# Side-chain substitutions in a minibinder for RsbRC

An isoleucine on one of the target's strands, touched by both helices of the starting minibinder, marked the site on RsbRC, an RsbT co-antagonist protein from Bacillales. All structures and binding outcomes described here are predictions, with no experimental measurements behind them.

Target sequence: MQVAEKFYEFMSERTWQLTENWYDSLDKSDPSGVYASTDSKVIETLKRQNHEFHERFCVLFKEEGKDALCNFEQWIEEIAQDEEHLKTPTHFILREFFRTQDQYLDILKEFIDQYGSVNSSEQIEDLRDLIIKTFSIVISKFAEENYAYSQRRLNSQQEMIQELSSPVILLNKKSGVLPLIGDIDTARARYILENTLAACVDKDLEHLFIDLSGVVMVDTMVAQQLFQIIDSLNLIGVKSTLSGIRPEIAQTAVQLGVSFENISVTSTLERALNEKTVK

Starting binder: QSERERLIAALITAYRLLQLILKYMKDDDDDDDDEEFREESIEQLEKYMDVVKKKLFELGLSDDEFEEIFENQ

Here is the predicted structure of the unmutated complex.
Amino acid sequence: MQVAEKFYEFMSERTWQLTENWYDSLDKSDPSGVYASTDSKVIETLKRQNHEFHERFCVLFKEEGKDALCNFEQWIEEIAQDEEHLKTPTHFILREFFRTQDQYLDILKEFIDQYGSVNSSEQIEDLRDLIIKTFSIVISKFAEENYAYSQRRLNSQQEMIQELSSPVILLNKKSGVLPLIGDIDTARARYILENTLAACVDKDLEHLFIDLSGVVMVDTMVAQQLFQIIDSLNLIGVKSTLSGIRPEIAQTAVQLGVSFENISVTSTLERALNEKTVK
Amino acid sequence: QSERERLIAALITAYRLLQLILKYMKDDDDDDDDEEFREESIEQLEKYMDVVKKKLFELGLSDDEFEEIFENQ
């Protein structure tokens, strides 16, 4: 009987015990992520995921030459995209991989203590090498997938802000609304100016409502560019009403010496829209 | 994580603003010279609202959360 097949049988009988021992010894002192959860459904899923790792790993001892990466592909993909694991600092997840590797090396030591007199040193070293190599492959692939997924989410969030483009929404033949949303840097402010002027000319607008309530962060340079939009609109005969102005923007406008003679200001867009002079 | 929460908050604010504009455009029972113009503008606004809604769901907002936030007055 091959040593690897005997170890497969030894380990397969102990997979739930590995999961329970691992879970019972988790460091829960940091509330971040999945390991500190008190939600019974989250805990049940976490234990099932850990146990599935053991089941997939065991196959490698029974099926000589089986590709570790192929065997773990779906499991890695699940963990790398799992919402509870995405909330977990990556170094906690790596810590738990290494703790699991220690469990495997310990269980190999128990196997040797029971069956070592009938097995060669070379056969035992091959099992140890398989454990170490397999964890290296799985950890590396997980880190790659986790990084790739995180970058895709970050890029998608940035692209979504840019795709929101701040269109001029036409209320009637004479007026429109420019809802400014998200972070506005210098490049985006320039794009907004160009697009807004073009839309106002193309649609022959007389009035533009500009709402700032969705703006997250505005520095002095960006604020100056936003008020340049208003000045440019005035030059082409478009009057502006501002709404949703936070105190920081108002203070910047005063410091820049902005003239409010051609600018109406209201606290909310709803108030601005309810004025009779605008429709 | 903090940036995800900020983005969700900004998109919620944006969707509320778009709902307000839509309500204003639909409640305008004045004698408009151009019903076709208003229908086109409403269609454009609704399309933009769908873009914002889709992004909220991509960020993890549930259908129940969306209804709780936006379907109550």

That isoleucine was Ile169. Below, residues numbered up to 73 belong to the binder, and higher numbers to the target. Each trial modified the current lead, initially the starting binder, and was compared with it.

## The connecting loop and the two helices

In trial 1, upon Asp34→Ser + Lys55→Ser, the complex was predicted to form about as readily, and the lead was kept. Asp34, in the binder's loop, lost its salt bridge to target Lys173. Position 55, in helix 2, exchanged contact with Met160 and a salt bridge to Glu163 for a hydrogen bond to Gln157. The pose shifted, and new contacts from binder Asp33 and Val51 may have compensated.

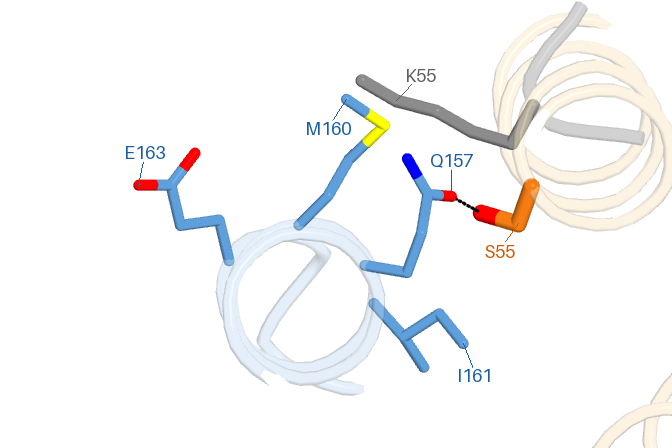
Lys55→Ser near target Gln157, Met160 and Glu163, with the old side chain gray, the new one orange and target residues blue. The close-ups each come from a single predicted structure, whose polar contacts are dashed; the discussion ignores those that don't recur across predictions.

In trial 2, the Leu17→Phe + Ile21→Glu variant showed far poorer predicted binding and was discarded. In helix 1, Leu17 had rested on target Pro179, Asp211 and Leu269, and Ile21 on Ile169, Val177 and Leu269. The variant could not be placed reliably. Burying a carboxylate among hydrophobic residues was a plausible cause, although the bulkier phenylalanine may have contributed.

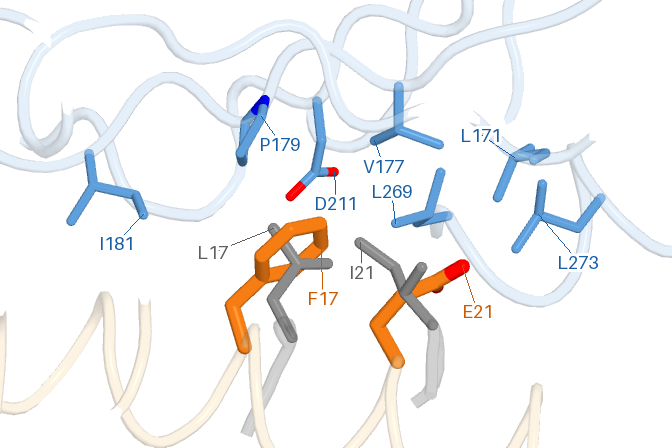
Leu17→Phe + Ile21→Glu near target Val177, Pro179, Asp211 and Leu269.

In trial 3, Ala10→Gln + Ser41→Asn appeared beneficial to modelled binding, and the variant became the current lead. Position 10 remained loosely engaged, grazing target Ile161, Gly182 and Asp183 instead of Ile181, Gly214 and Val216. In helix 2, Asn41 settled against Leu170, which serine had scarcely reached. That closer fit may have helped, although the Lys55 salt bridge was lost.

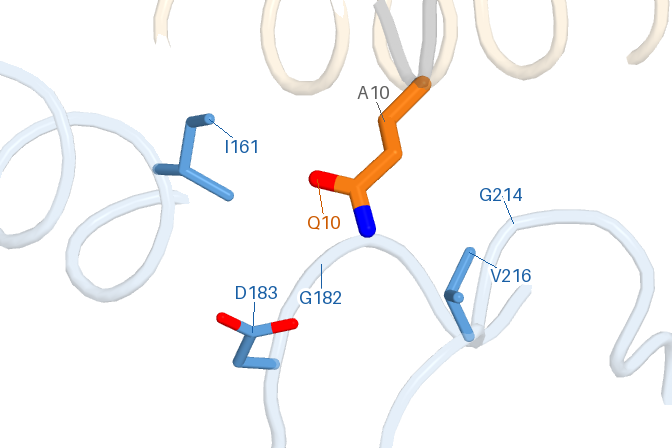
Ala10→Gln beside target Ile161, Gly182 and Asp183.

In trial 4, upon Glu3→Leu + Phe37→Tyr + Lys55→Gln, the complex was predicted to form more readily, and all three were carried forward. Leu3, early in helix 1, kept contact with target Leu154 but gave up a hydrogen bond to Gln158. Tyr37 stayed on Asn172 and Lys173, while Gln55 retained Met160 and left Leu164. Binder Gln10 also gained contact with Ile181. Leucine probably suited the nonpolar Leu154, but its contribution was not isolated.

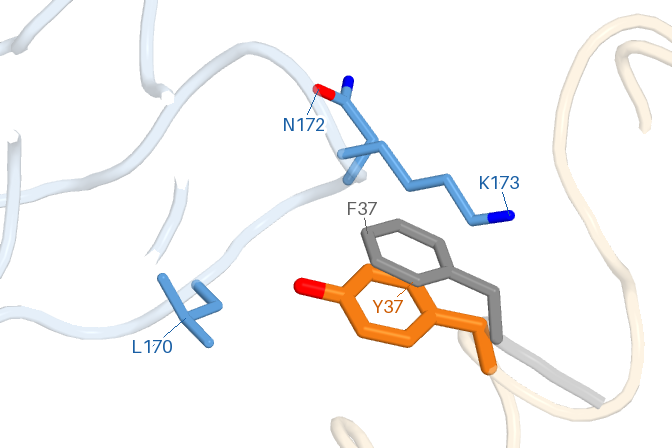
Phe37→Tyr beside target Leu170, Asn172 and Lys173.

## The target's strands and their neighbours

In trial 5, the Ala14→Leu + Leu45→Val variant showed better computed binding and became the current lead. Ala14, in helix 1, had only brushed target Ile181, whereas leucine lay against both Pro179 and Ile181, plausibly filling a hydrophobic gap. In helix 2, the smaller Val45 largely withdrew from Ile169, which binder Tyr48 now reached.

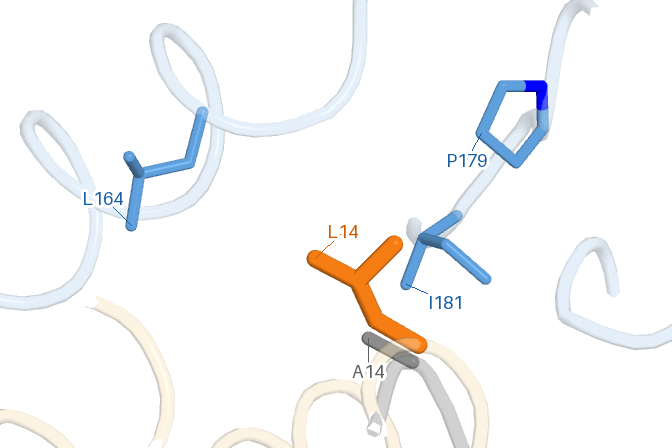
Ala14→Leu with target Leu164, Pro179 and Ile181.

In trial 6, Leu7→Ala + Asp31→Gln + Tyr48→Arg appeared inconsequential for predicted binding and was not retained. Ala7 loosened contact with target Gln158 and Ile161, and loop position 31 had no stable partner before or after. Arg48 preserved tyrosine's contacts with Leu164, Pro167 and Ile169, including the hydrogen bond to the Leu164 backbone, and added one to the Pro167 backbone. Together with gains at binder Gln10 and Leu14, this may have offset the shorter residue 7.

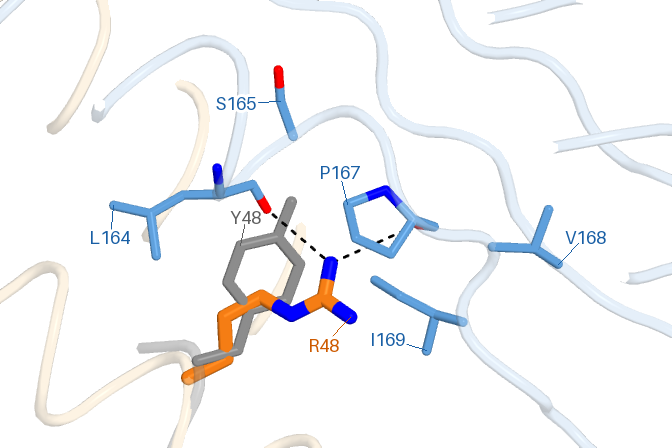
Tyr48→Arg with target Leu164, Pro167 and Ile169.

In trial 7, upon Ile21→Met + Tyr24→Leu + Asn41→Phe, the complex was expected to form far less readily, so the lead stood. Met21 kept isoleucine's partners, Leu24 traded target Leu171 for Glu270 while retaining Leu273, and Phe41 spread across Ile169, Leu170 and Leu171. Elsewhere, binder Arg6 lost its salt bridge to Asp183, and Leu20 left Leu269 and Leu273. The new shapes may have disturbed how helix 1 was seated.

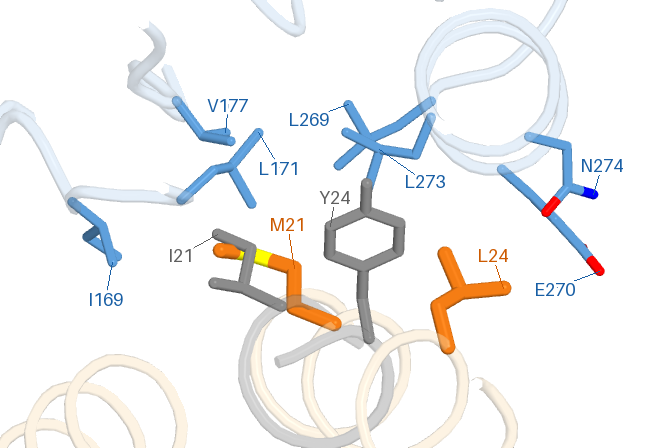
Ile21→Met + Tyr24→Leu among target Ile169, Leu171, Leu269 and Leu273.

In trial 8, the Leu17→Met + Tyr24→Glu + Gln55→His variant showed poorer predicted binding and was set aside. Met17 added target Pro179 to its contacts, Glu24 formed a salt bridge with Lys276, and His55 remained on Met160. However, binder Ile21, Tyr37 and Tyr48 lost touch with Leu269, Asn172 and Pro167, respectively. A charge beside Leu171 and Leu273 was probably a poor replacement for an aromatic ring.

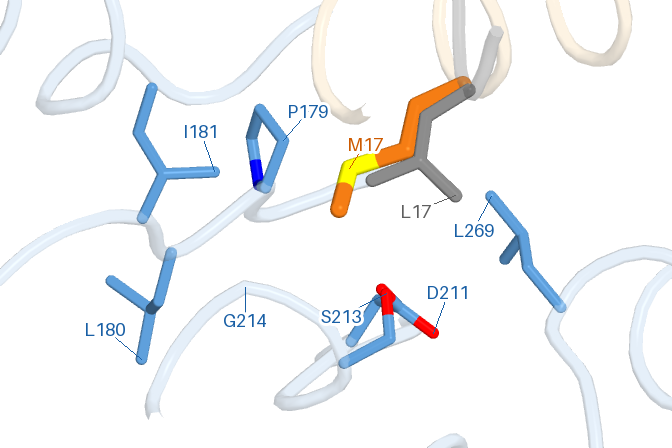
Leu17→Met near target Pro179, Asp211 and Leu269.

## The ends of the binder helices

In trial 9, Leu20→Ile + Met25→Ile + Asp28→Asn appeared beneficial to computed binding, giving a new current lead. Late in helix 1, Ile20 kept target Leu269 and Glu270 but released Leu273, and Ile25 stayed on Leu171. Loop position 28 lost its faint contact with Lys276. The benefit may have been indirect, since binder Asp30 gained a hydrogen bond to Asn172 and Thr13 met Ser213.

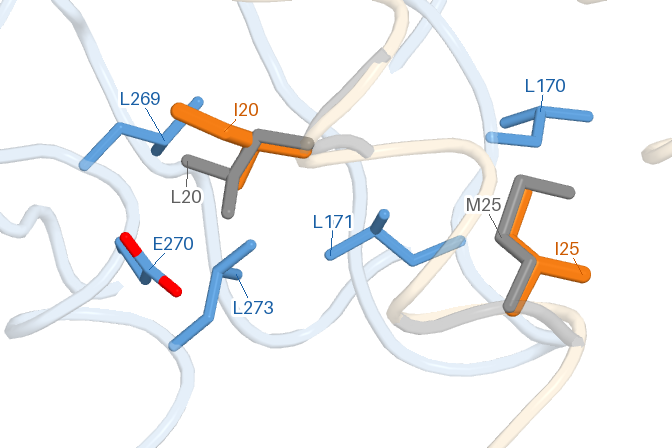
Leu20→Ile + Met25→Ile with target Leu171, Leu269, Glu270 and Leu273.

In trial 10, upon Leu3→Ile + Glu58→Gln, the modelled complex formed about as readily, and neither substitution was kept. Isoleucine covered target Leu154 as leucine had. Position 58, late in helix 2, went from skimming Arg153 and Gln157 to skimming Gln157 alone, consistent with a peripheral role.

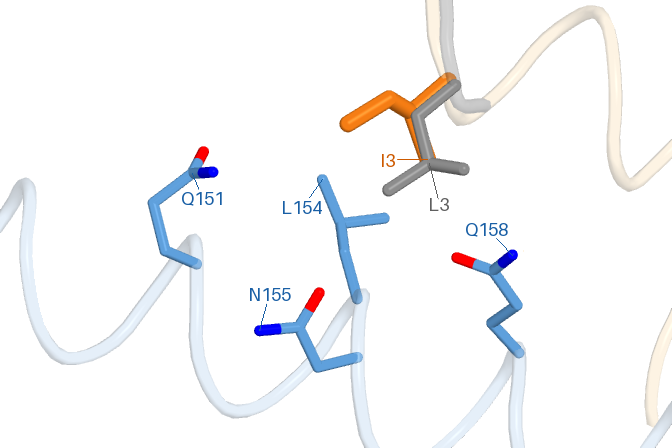
Leu3→Ile beside target Leu154 and Gln158.

## The helix faces along the target's strands

In trial 11, the Leu17→Gln + Ile20→Val + Asn41→Gly variant showed poorer predicted binding and was dropped. Gln17 added a hydrogen bond to target Ser213 but placed a polar side chain against Leu269, which Val20 no longer reached. Gly41 retained only slight contact with Leu170, and binder Asp30 disengaged from Asn172. Lost packing may have outweighed the polar gains, including a salt bridge from binder Glu40 to Lys203.

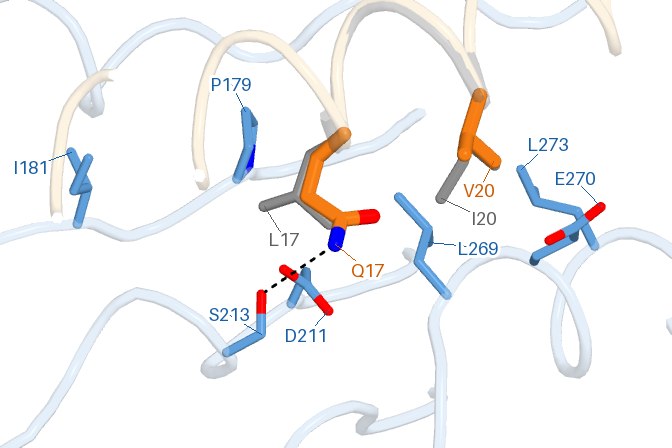
Leu17→Gln + Ile20→Val near target Asp211, Ser213, Leu269 and Glu270.

In trial 12, Ile20→Thr + Tyr24→Phe appeared inconsequential for modelled binding, leaving the lead in place. Thr20 kept target Glu270 but lost Leu269, while Phe24 lay on Leu171 and Leu273 as tyrosine had. This suggested that the hydroxyl was dispensable, and that shortening residue 20 had not been the main problem in trial 11.

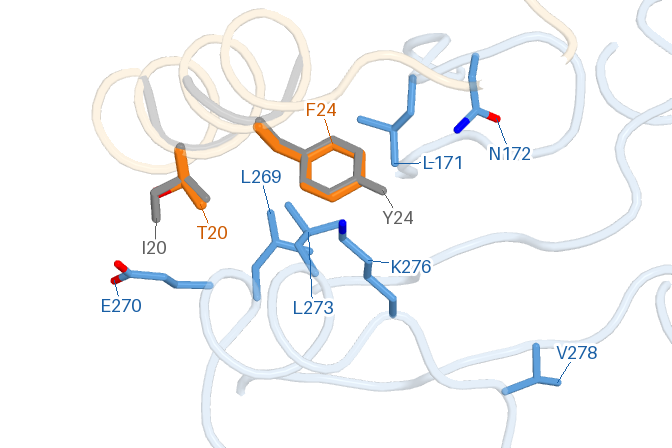
Ile20→Thr + Tyr24→Phe with target Leu171, Leu269, Glu270 and Leu273.

In trial 13, upon Thr13→Gln + Val45→Phe + Val51→Tyr, the complex was predicted to form far less readily, and the variant was rejected. Gln13 kept target Ile181 and hydrogen-bonded to Ser213, Phe45 pressed more closely on Ile169, and Tyr51 reached Met160 as well as Leu164. Binder Tyr48 lost Pro167. Crowding by the larger side chains was possible, but the contacts did not explain so large a decline.

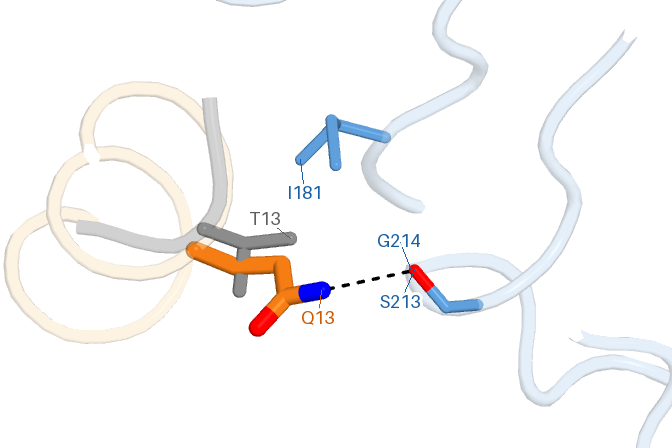
Thr13→Gln beside target Ile181, Ser213 and Gly214.

In trial 14, the Leu7→Gln + Ile21→Glu + Gln55→Asn variant showed far poorer computed binding and was not adopted. Leu7 had lain along target Gln157, Gln158 and Ile161, Ile21 on its hydrophobic patch, and Gln55 on Met160. No dependable binding arrangement emerged. The parallel with trial 2 implicated Glu21, although it was never tested alone.

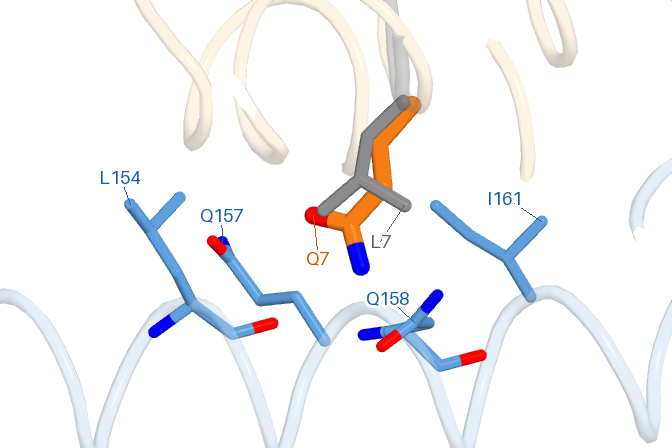
Leu7→Gln, laid onto the earlier design's pose, near target Gln157, Gln158 and Ile161.

In trial 15, Ile25→Leu + Asn41→Ala appeared detrimental to predicted binding, and the lead was retained. Leu25 still met target Leu171, but Ala41 hardly reached Leu170. The binder's loop lost both the Asp30 contacts with Asn172 and the Asp32 salt bridge to Lys174, suggesting that one or both original residues helped position it.

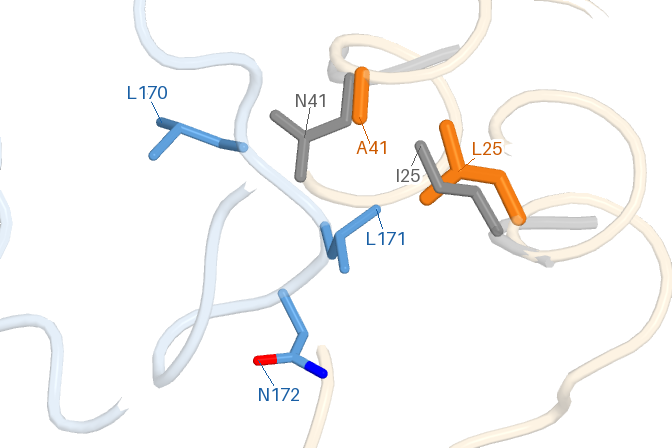
Ile25→Leu + Asn41→Ala with target Leu170, Leu171 and Asn172.

## The whole interface

The best design came from trial 9 and also carried the substitutions of trials 3, 4 and 5. It was predicted to bind far better than the starting binder, with a confidently modelled interface.

Final binder: QSLRERLIAQLITLYRLLQIILKYIKDNDDDDDDEEYREENIEQVEKYMDVVKKQLFELGLSDDEFEEIFENQ

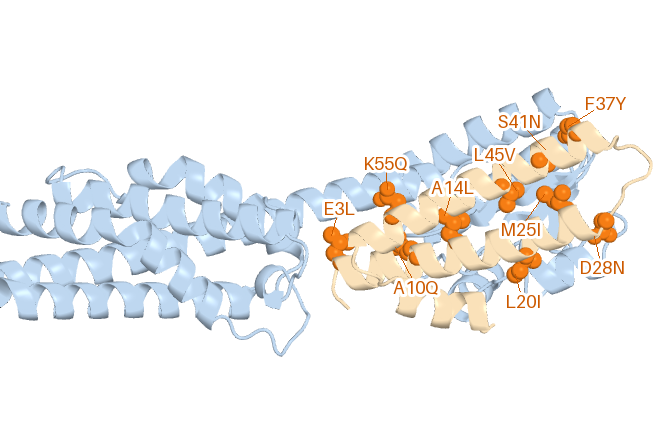
The final complex, with the target pale blue, the binder pale orange and side chains that differ from the start as orange spheres.

The predictions favored a hydrophobic face on helix 1: Leu14 on target Pro179 and Ile181, Leu17 on Leu269, Ile21 on Ile169, Val177 and Leu269, an aromatic residue 24 on Leu171 and Leu273, and Ile25 on Leu171. Leucine or isoleucine at position 3 suited Leu154. On helix 2, they favored Asn41 against Leu170, a compact Val45, and tyrosine or arginine at 48 to reach the Leu164 backbone. Polar contacts bordered this core, from binder Arg6 to Asp183 and from the acidic loop to Asn172, Lys173 and Lys174.

Because substitutions always came in groups, these preferences remained inferences. The predictions argued most strongly against glutamate at binder position 21. They also disfavored variants that replaced Leu17 or Asn41, removed the ring at 24, or enlarged positions 13, 45 and 51 together, even when new hydrogen bonds or salt bridges appeared.